Substitutions in a minibinder against a Diaphorobacter response regulator

The binder covered a surface of helices and loops on a response regulator transcription factor from Diaphorobacter, where arginine and lysine side chains lay beside tyrosines and a leucine. All structures and binding effects described here were predicted by computation, not measured.

Target sequence: MNKIRVAIADDHPTVLYALTDLVHRDPRFTLVASMKSPTELIRFLRADTPVDIVVTDFTMPDDSLYGDGVRYIKYLIRNFSEKRFVVFSESVNPSLVFSLYDYGAAAVVLKNQELAEMLAALNCVVDGTVYYPPGINREDLRMFSRNLHSISPRELEVLRHFSRGLPLKQIASDLNRSIKTVSTQKRSVMRKLDISTDQLLMEFCMNSNLF

Starting binder, 66 residues: MTIAEWFRQNADKWQDKLYEAKDDKEAMEKVLKEIYDEMKEKLGIDPDFEEASEYFMWLLKDELLN

Backbone model:
């Protein structure tokens, strides 16, 4: 019997228990490891133990080496590209969800949904189809991916300075651009990311790996 | 403070050295050792050198590609 090998990572014992139970109840799967931190998961993956699907929490604070969030997930996907990553996220920010799919996550499951959505996501991963959380569709993901990749280097410089908390006047001074130019470039990025407020843009930057 | 946060806050300090060493394995290892030693001193942590070095290189590549 060739069972699909699953590893899980989450720093909450109740979540680990629930995911373990879900995996054990399904005869297609075998749980090969459970970890409580990004460092534990990455060390496990580097040991080259056979695993097919990795379910990981998006937020696992207190890991000083790799951290968590989009940077952590991007690192996993890029460095262990033969594995399929299912991301379990508290964040409902659509731009962050789109970013995770753009980086190559096999599925994003939102923690505000029922655990049955995790099983639905696992079914899609097994079938080779793409799971979409409720309220997200394939065309929106394609459009976001095109828009994200259309961010110019000059626009990205503005976004990097914004993410440090700098006001537009200081950004303009640092980049030797007019305040009007910087404002236009910031608004262009916001349109491309479908982000309407500075607060949402900052949230995206703090959870993004654009920098 | 995470290593990624520290590294990105200090990237200007290391960018020229990293760029100059990018095609020389021995030179890169020396620069990575310098970064690692400063990180240990400033952050008061002692992660595995090979893991930290690999992560520094990934952070650099990710920043340059974006």
């Amino acid at each position: 019997m060739n069972k699909i090998r699953v590893a899980i990572a989450d720093d909450h014992p109740t979540v680990l228990y629930a995911l373990t139970d879900l995996v054990h109840r399904d005869p297609r799967f075998t749980l090969v490891a459970s970890m409580k931190s990004p460092t534990e998961l990455i060390r496990f993956l580097r040991a080259d133990t056979p695993v097919d699907i990795v379910v990981t929490d998006f937020t696992m604070p207190d890991d000083s080496l790799y951290g968590d969030g989009v940077r952590y997930i991007k690192y996993l996907i890029r460095n262990f590209s033969e594995k399929r990553f299912v991301v379990f996220s508290e964040s409902v920010n659509p731009s962050l969800v789109f970013s995770l799919y753009d980086y190559g996550a096999a599925a994003v499951v939102l923690k505000n949904q029922e655990l049955a959505e995790m099983l639905a996501a696992l079914n899609c991963v097994v079938d080779g189809t793409v799971y979409y959380p409720p309220g997200i569709n394939r065309e929106d993901l394609r459009m976001f991916s095109r828009n994200l990749h259309s961010i110019s280097p000059r626009e990205l410089e503005v976004l990097r300075h914004f993410s440090r908390g700098l006001p537009l006047k200081q950004i303009a001074s640092d980049l030797n651009r007019s305040i009007k130019t910087v404002s236009t470039q910031k608004r262009s990025v916001m349109r491309k990311l479908d982000i309407s407020t500075d607060q949402l843009l900052m949230e995206f930057c703090m959870n993004s790996n654009l920098f | 403070m995470t290593i990624a946060e520290w590294f990105r806050q200090n990237a200007d300090k290391w960018q020229d050295k990293l760029y100059e060493a990018k095609d020389d394995k021995e030179a890169m290892e020396k620069v990575l050792k310098e970064i690692y030693d400063e990180m240990k001193e400033k952050l008061g942590i002692d992660p595995d050198f090979e893991e930290a070095s690999e992560y520094f290189m990934w952070l650099l590549k990710d920043e340059l590609l974006n």

Each step altered the baseline, meaning the best design up to that point. Substitutions always refer to the binder.

Step 1. E51T changed Glu51 in helix 3, which formed salt bridges with target Arg43 and Arg46. The substitution was predicted to weaken binding greatly, and the variant could not be placed reliably on the target. Short, neutral threonine probably lacked the reach and charge to engage those arginines.

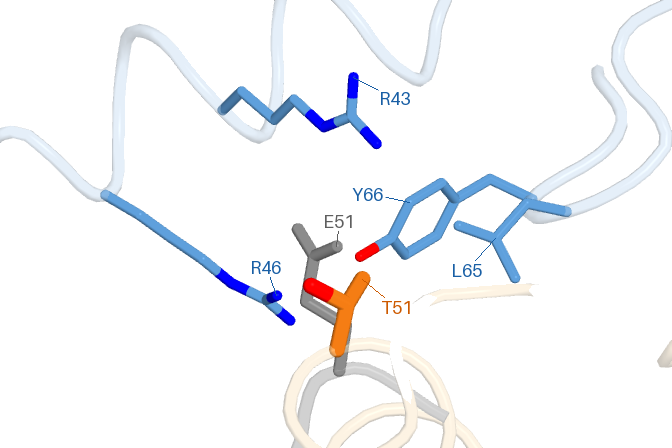
E51T near target Arg43, Arg46, Leu65 and Tyr66, with the old side chain gray, the new one orange and target residues blue. The close-ups each come from a single predicted structure, whose polar contacts are dashed; the text counts only contacts that most of the models share.

Step 2. D62L replaced a helix 3 aspartate that paired with target Lys74 and hydrogen-bonded to target Asn209. The variant ranked far worse, and its binding mode was uncertain. Leucine can make neither interaction, which likely explained the loss.

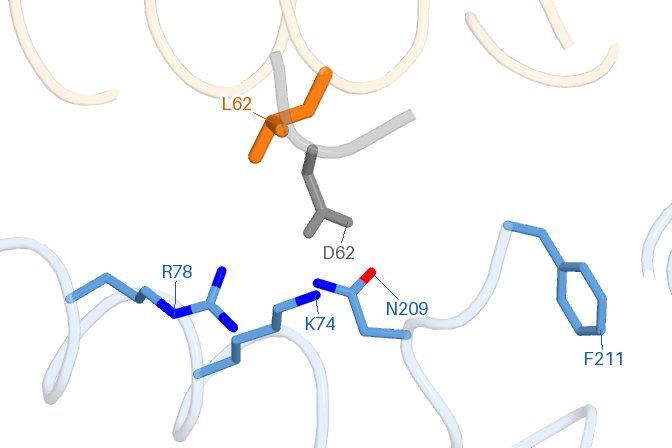
D62L, overlaid on the baseline pose, near target Lys74, Arg78 and Asn209.

Step 3. Y55R exchanged a helix 3 tyrosine that rested against target Leu65, Tyr66 and Tyr75. It was expected to reduce affinity sharply, and no dependable complex emerged. Arginine presumably sacrificed ring packing while bringing positive charge to an already basic surface.

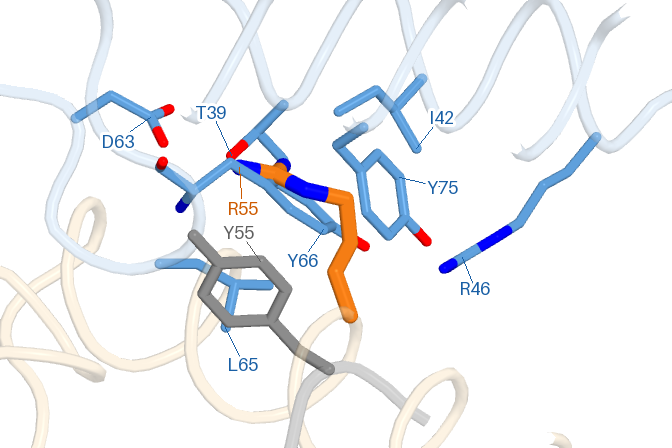
Y55R, overlaid on the baseline pose, near target Leu65, Tyr66 and Tyr75.

Step 4. N66L altered the binder's last residue, which only grazed target Lys74 and Asn209. The ranking hardly moved, so the baseline stayed. The leucine found no lasting contact, and binder Arg8 stopped packing against target Phe211. This end of the chain seemed to contribute little.

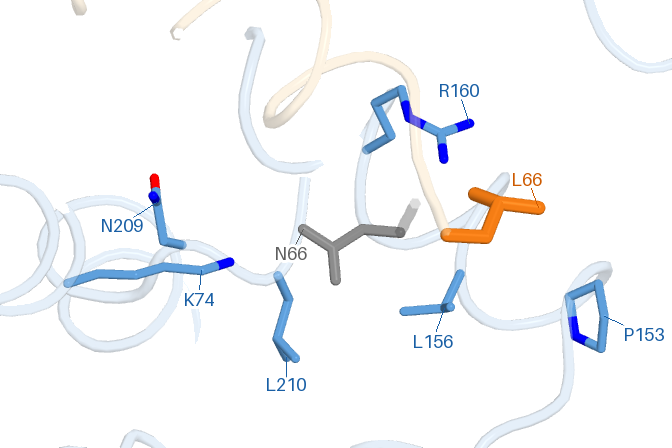
N66L near target Lys74, Asn209 and Leu210.

Step 5. Y55W enlarged the ring that lay against target Leu65, Tyr66 and Tyr75. The variant was predicted to bind about equally well and was not kept. Tryptophan preserved that packing, reached target Arg71 and hydrogen-bonded to the Leu65 backbone. Either aromatic side chain apparently suited the site, and the added contacts brought no clear gain.

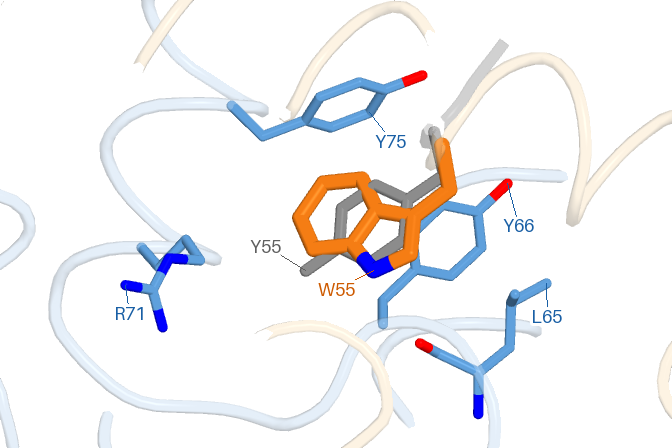
Y55W among target Leu65, Tyr66, Arg71 and Tyr75.

Step 6. I3L changed a helix 1 isoleucine that touched target Leu65. It was predicted to strengthen binding and entered the baseline. Leu3 kept that contact and added a backbone-to-backbone hydrogen bond with target Ser64. Elsewhere on the binder, the Met1 backbone bonded to Ser64, Ile45 met Leu65, and Glu51 hydrogen-bonded to target Tyr66. Moving the side-chain branch away from the backbone may have let the binder settle closer to this target loop.

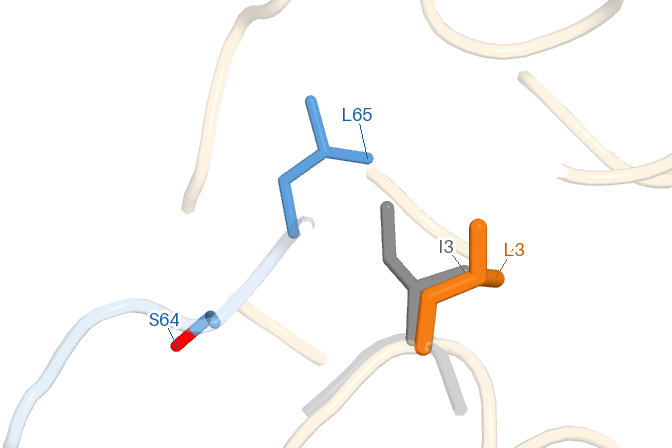
I3L beside target Ser64 and Leu65.

Step 7. I45L made the same exchange in a binder loop, where Ile45 packed against target Ser64 and Leu65. The variant ranked worse and was dropped. Leu45 held Ser64 but lost Leu65, and the hydrogen bond from binder Met1 disappeared. In this background, leucine seemed to fit the target loop less snugly.

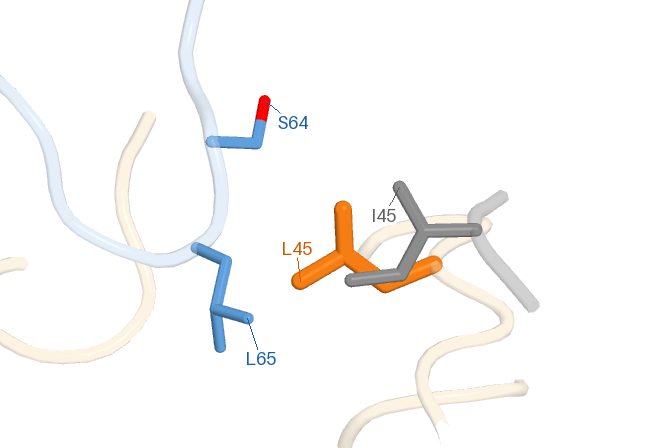
I45L beside target Ser64 and Leu65.

Step 8. W58F shrank a helix 3 ring that, in this baseline, leaned on target Tyr75. It was computed to be roughly neutral and was not adopted. Phenylalanine touched target Arg71 and Lys74 as well as Tyr75, and binder Asp62 packed against target Asn209. However, binder Met1 lost its hydrogen bond and Glu51 some of its packing, so gains and losses may have cancelled.

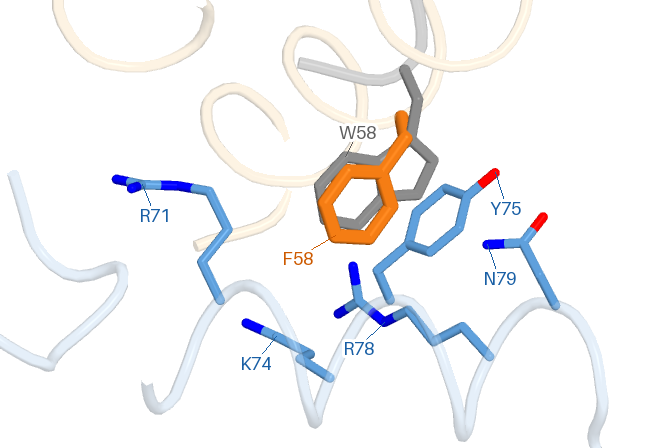
W58F among target Arg71, Lys74, Tyr75 and Arg78.

Step 9. S53E placed a glutamate in helix 3, at a serine with no persistent target contact. The variant was predicted to bind far worse and had no trustworthy pose. The contacts did not explain this, although a larger, charged side chain might have disturbed the binder's own fold.

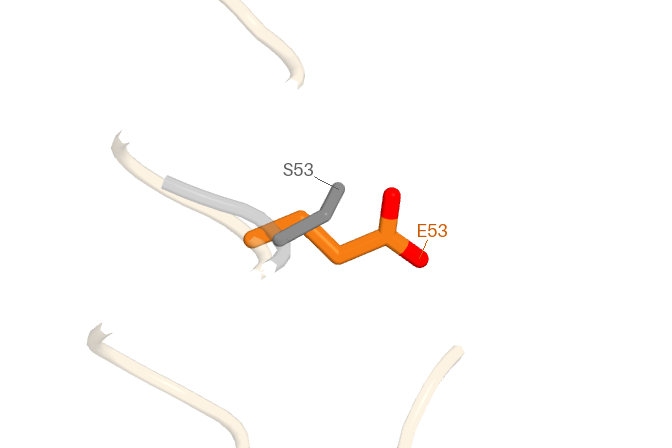
S53E, with no target residue close enough to draw.

Step 10. E51Q, D62M, E63I and N66D were made together. Binder Glu51 had engaged target Arg43, Leu65 and Tyr66, Asp62 had paired with target Lys74, Glu63 had brushed target Phe211, and Asn66 had been free. The combination was computed to be highly unfavorable, leaving the binder's position unresolved. Losing the charges at 51 and 62 was a plausible cause, consistent with steps 1 and 2, but no single substitution could be blamed.

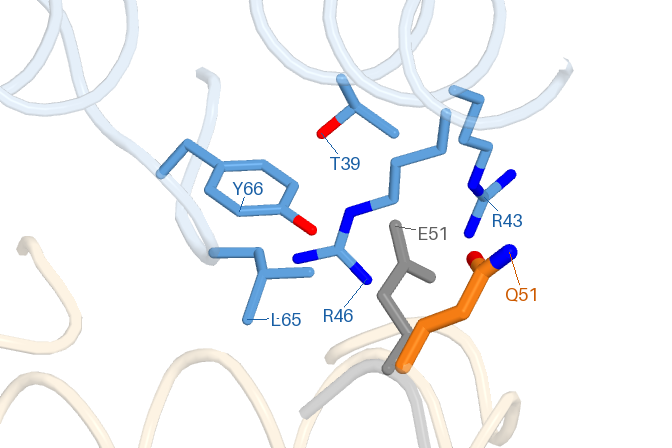
E51Q, overlaid on the baseline pose, near target Arg43, Arg46, Leu65 and Tyr66.

Step 11. R8K replaced a helix 1 arginine that sat close to the like charge of target Arg71. Expected affinity was essentially unchanged, and the baseline stood. Lysine no longer crowded Arg71 and only skimmed target Phe211, suggesting that the repulsion had cost little.

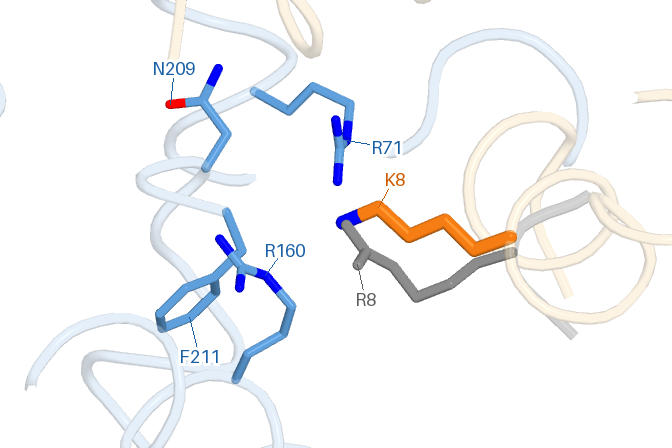
R8K near target Arg71, Asn209 and Phe211.

Step 12. L3I, Y55I, L59Y and D62I came as a set. Binder Leu3 had held target Ser64 and Leu65, Tyr55 had lain against target Leu65, Tyr66 and Tyr75, Leu59 had grazed target Arg71, and Asp62 had paired with target Lys74. The variant ranked far worse, with no reliable binding mode. It reversed step 6 and removed both an aromatic ring and a salt bridge, any of which could have contributed.

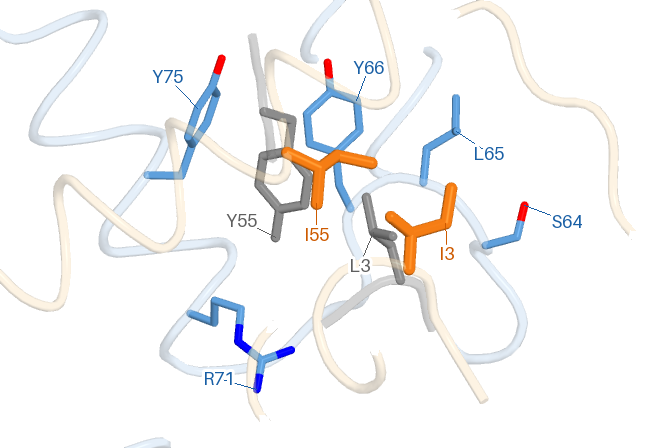
Y55I and L3I near target Ser64, Leu65, Tyr66 and Tyr75.

Step 13. K30A, I45L, E54D and W58F were combined. Binder Lys30 in helix 2 had no stable target contact, Ile45 touched target Ser64 and Leu65, Glu54 paired with target Arg46, and Trp58 leaned on target Tyr75. The set was expected to enhance affinity, and all four substitutions were carried forward. Ala30 stayed clear of the target, Leu45 now held both Ser64 and Leu65, and Asp54 kept the salt bridge. Phe58 packed against target Arg71, Lys74, Tyr75 and Arg78, while binder Asp46 gained a salt bridge with target Arg43, though Glu51 and Tyr55 left Leu65. A better fit to the basic residues may have helped, but the credit belonged to the group: alone, I45L had ranked worse and W58F level.

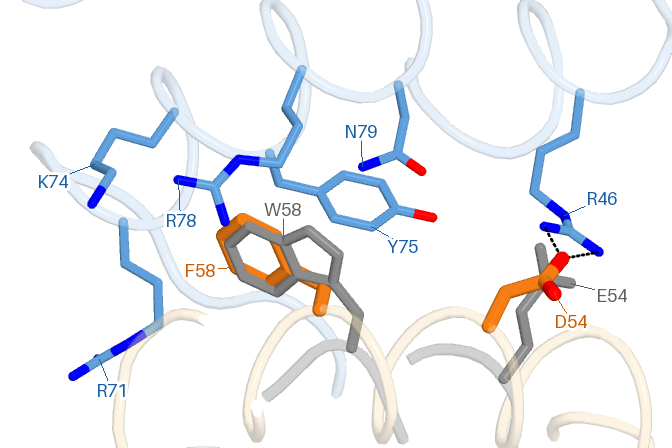
W58F and E54D near target Arg46, Arg71, Lys74, Tyr75 and Arg78.

Step 14. T2V, L3F, E50D and D54A were applied at once. Binder Thr2 had touched target Ser64, Leu3 had held Ser64 and Leu65, Glu50 had brushed target Arg46, and Asp54 had paired with that arginine. The set was predicted to weaken binding greatly. Val2 moved to target Gly67, while Phe3 and Asp50 made much the same contacts as their predecessors. Ala54 could not form a salt bridge, and binder Asp46 lost its own with target Arg43. Reduced charge pairing was a likely cause, though it was not isolated.

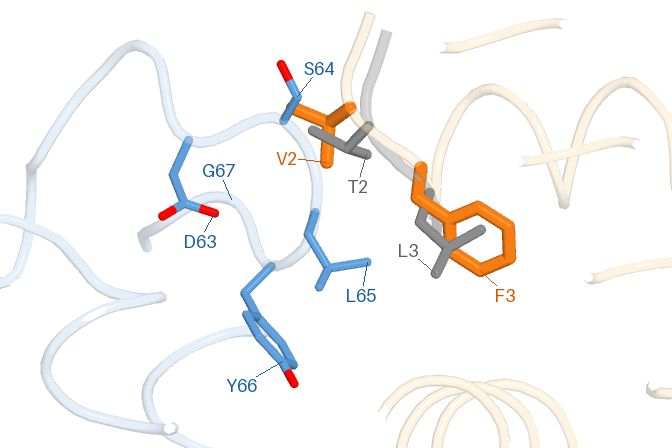
T2V and L3F beside target Ser64, Leu65 and Gly67.

Step 15. T2I, E51Y, F58Y and E63A were introduced together. Binder Thr2 had touched target Ser64, Glu51 had engaged target Arg43, Arg46 and Tyr66, Phe58 had packed against target Tyr75 and its basic neighbors, and Glu63 had paired with target Arg71. The variant was predicted to bind far worse and could not be placed with confidence. Removing the acids at 51 and 63 may have been responsible, but the four effects could not be separated.

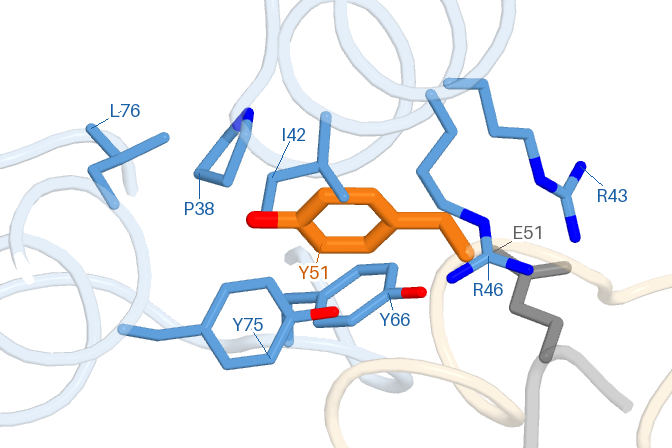
E51Y, overlaid on the baseline pose, near target Arg43, Arg46 and Tyr66.

Step 16. E51R reversed the charge of the glutamate that paired with target Arg43, packed against Arg46 and hydrogen-bonded to Tyr66. This was computed to be strongly unfavorable, and no convincing complex formed. The new arginine was probably repelled by the target's own. Every variant lacking Glu51 had ranked far worse, suggesting a need for negative charge here.

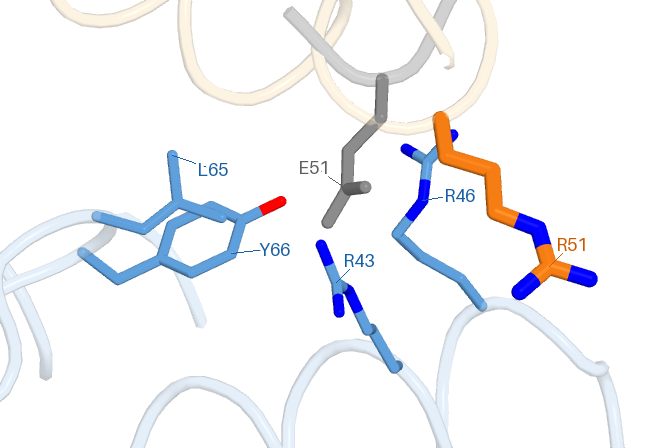
E51R, overlaid on the baseline pose, near target Arg43, Arg46 and Tyr66.

Step 17. L60I changed a helix 3 leucine with no regular target contact. The variant ranked better and became the baseline. Isoleucine did not engage the target either, so the contacts offered no explanation; altered packing within the binder was one possibility.

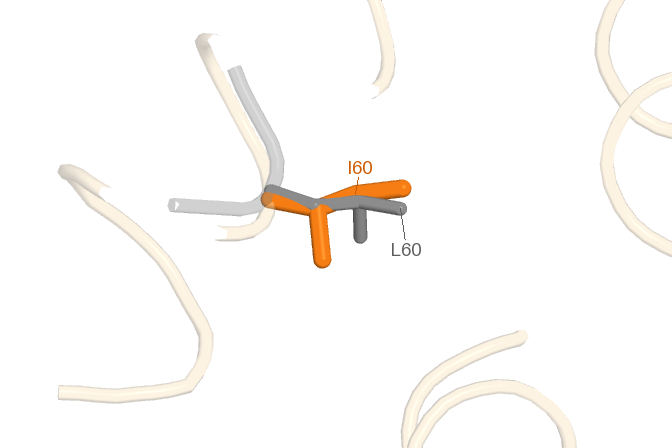
L60I, with no target residue close enough to draw.

That design was the best overall, carrying I3L, K30A, I45L, E54D, W58F and L60I. It was predicted to bind far better than the starting binder, with a confidently modelled interface.

Final binder: MTLAEWFRQNADKWQDKLYEAKDDKEAMEAVLKEIYDEMKEKLGLDPDFEEASDYFMFLIKDELLN

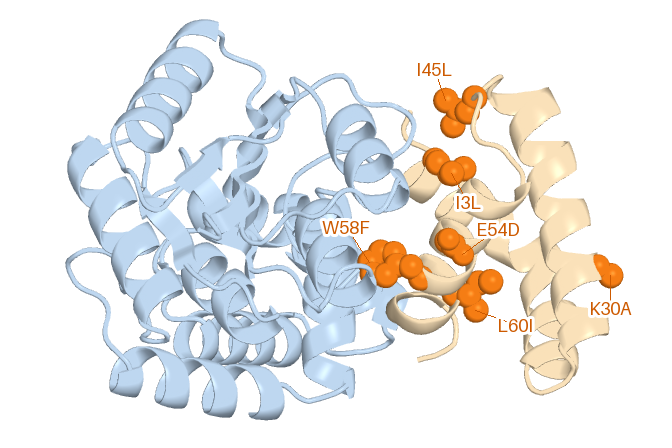
The final complex, with the target pale blue, the binder pale orange and side chains that differ from the start as orange spheres.

For this target, the predictions favored acidic side chains around an aromatic center. Binder Asp46 and Glu51 paired with target Arg43, Asp54 with Arg46, Asp62 with Lys74 and Arg78, and Glu63 with Arg71; single substitutions supported Glu51 and Asp62 most directly. Position 55 suited tyrosine or tryptophan against target Tyr66 and Tyr75, and position 58 suited phenylalanine or tryptophan against Tyr75 and its basic neighbors. The target's Ser64 and Leu65 loop favored leucine at binder position 3 and an aliphatic residue at 45, where the better choice appeared to depend on other substitutions. The predictions argued against removing the charge at 51 or 62, placing arginine at 51 or 55, and placing glutamate at 53. Positions 53 and 60 also showed that residues without target contacts could shift predicted binding in either direction.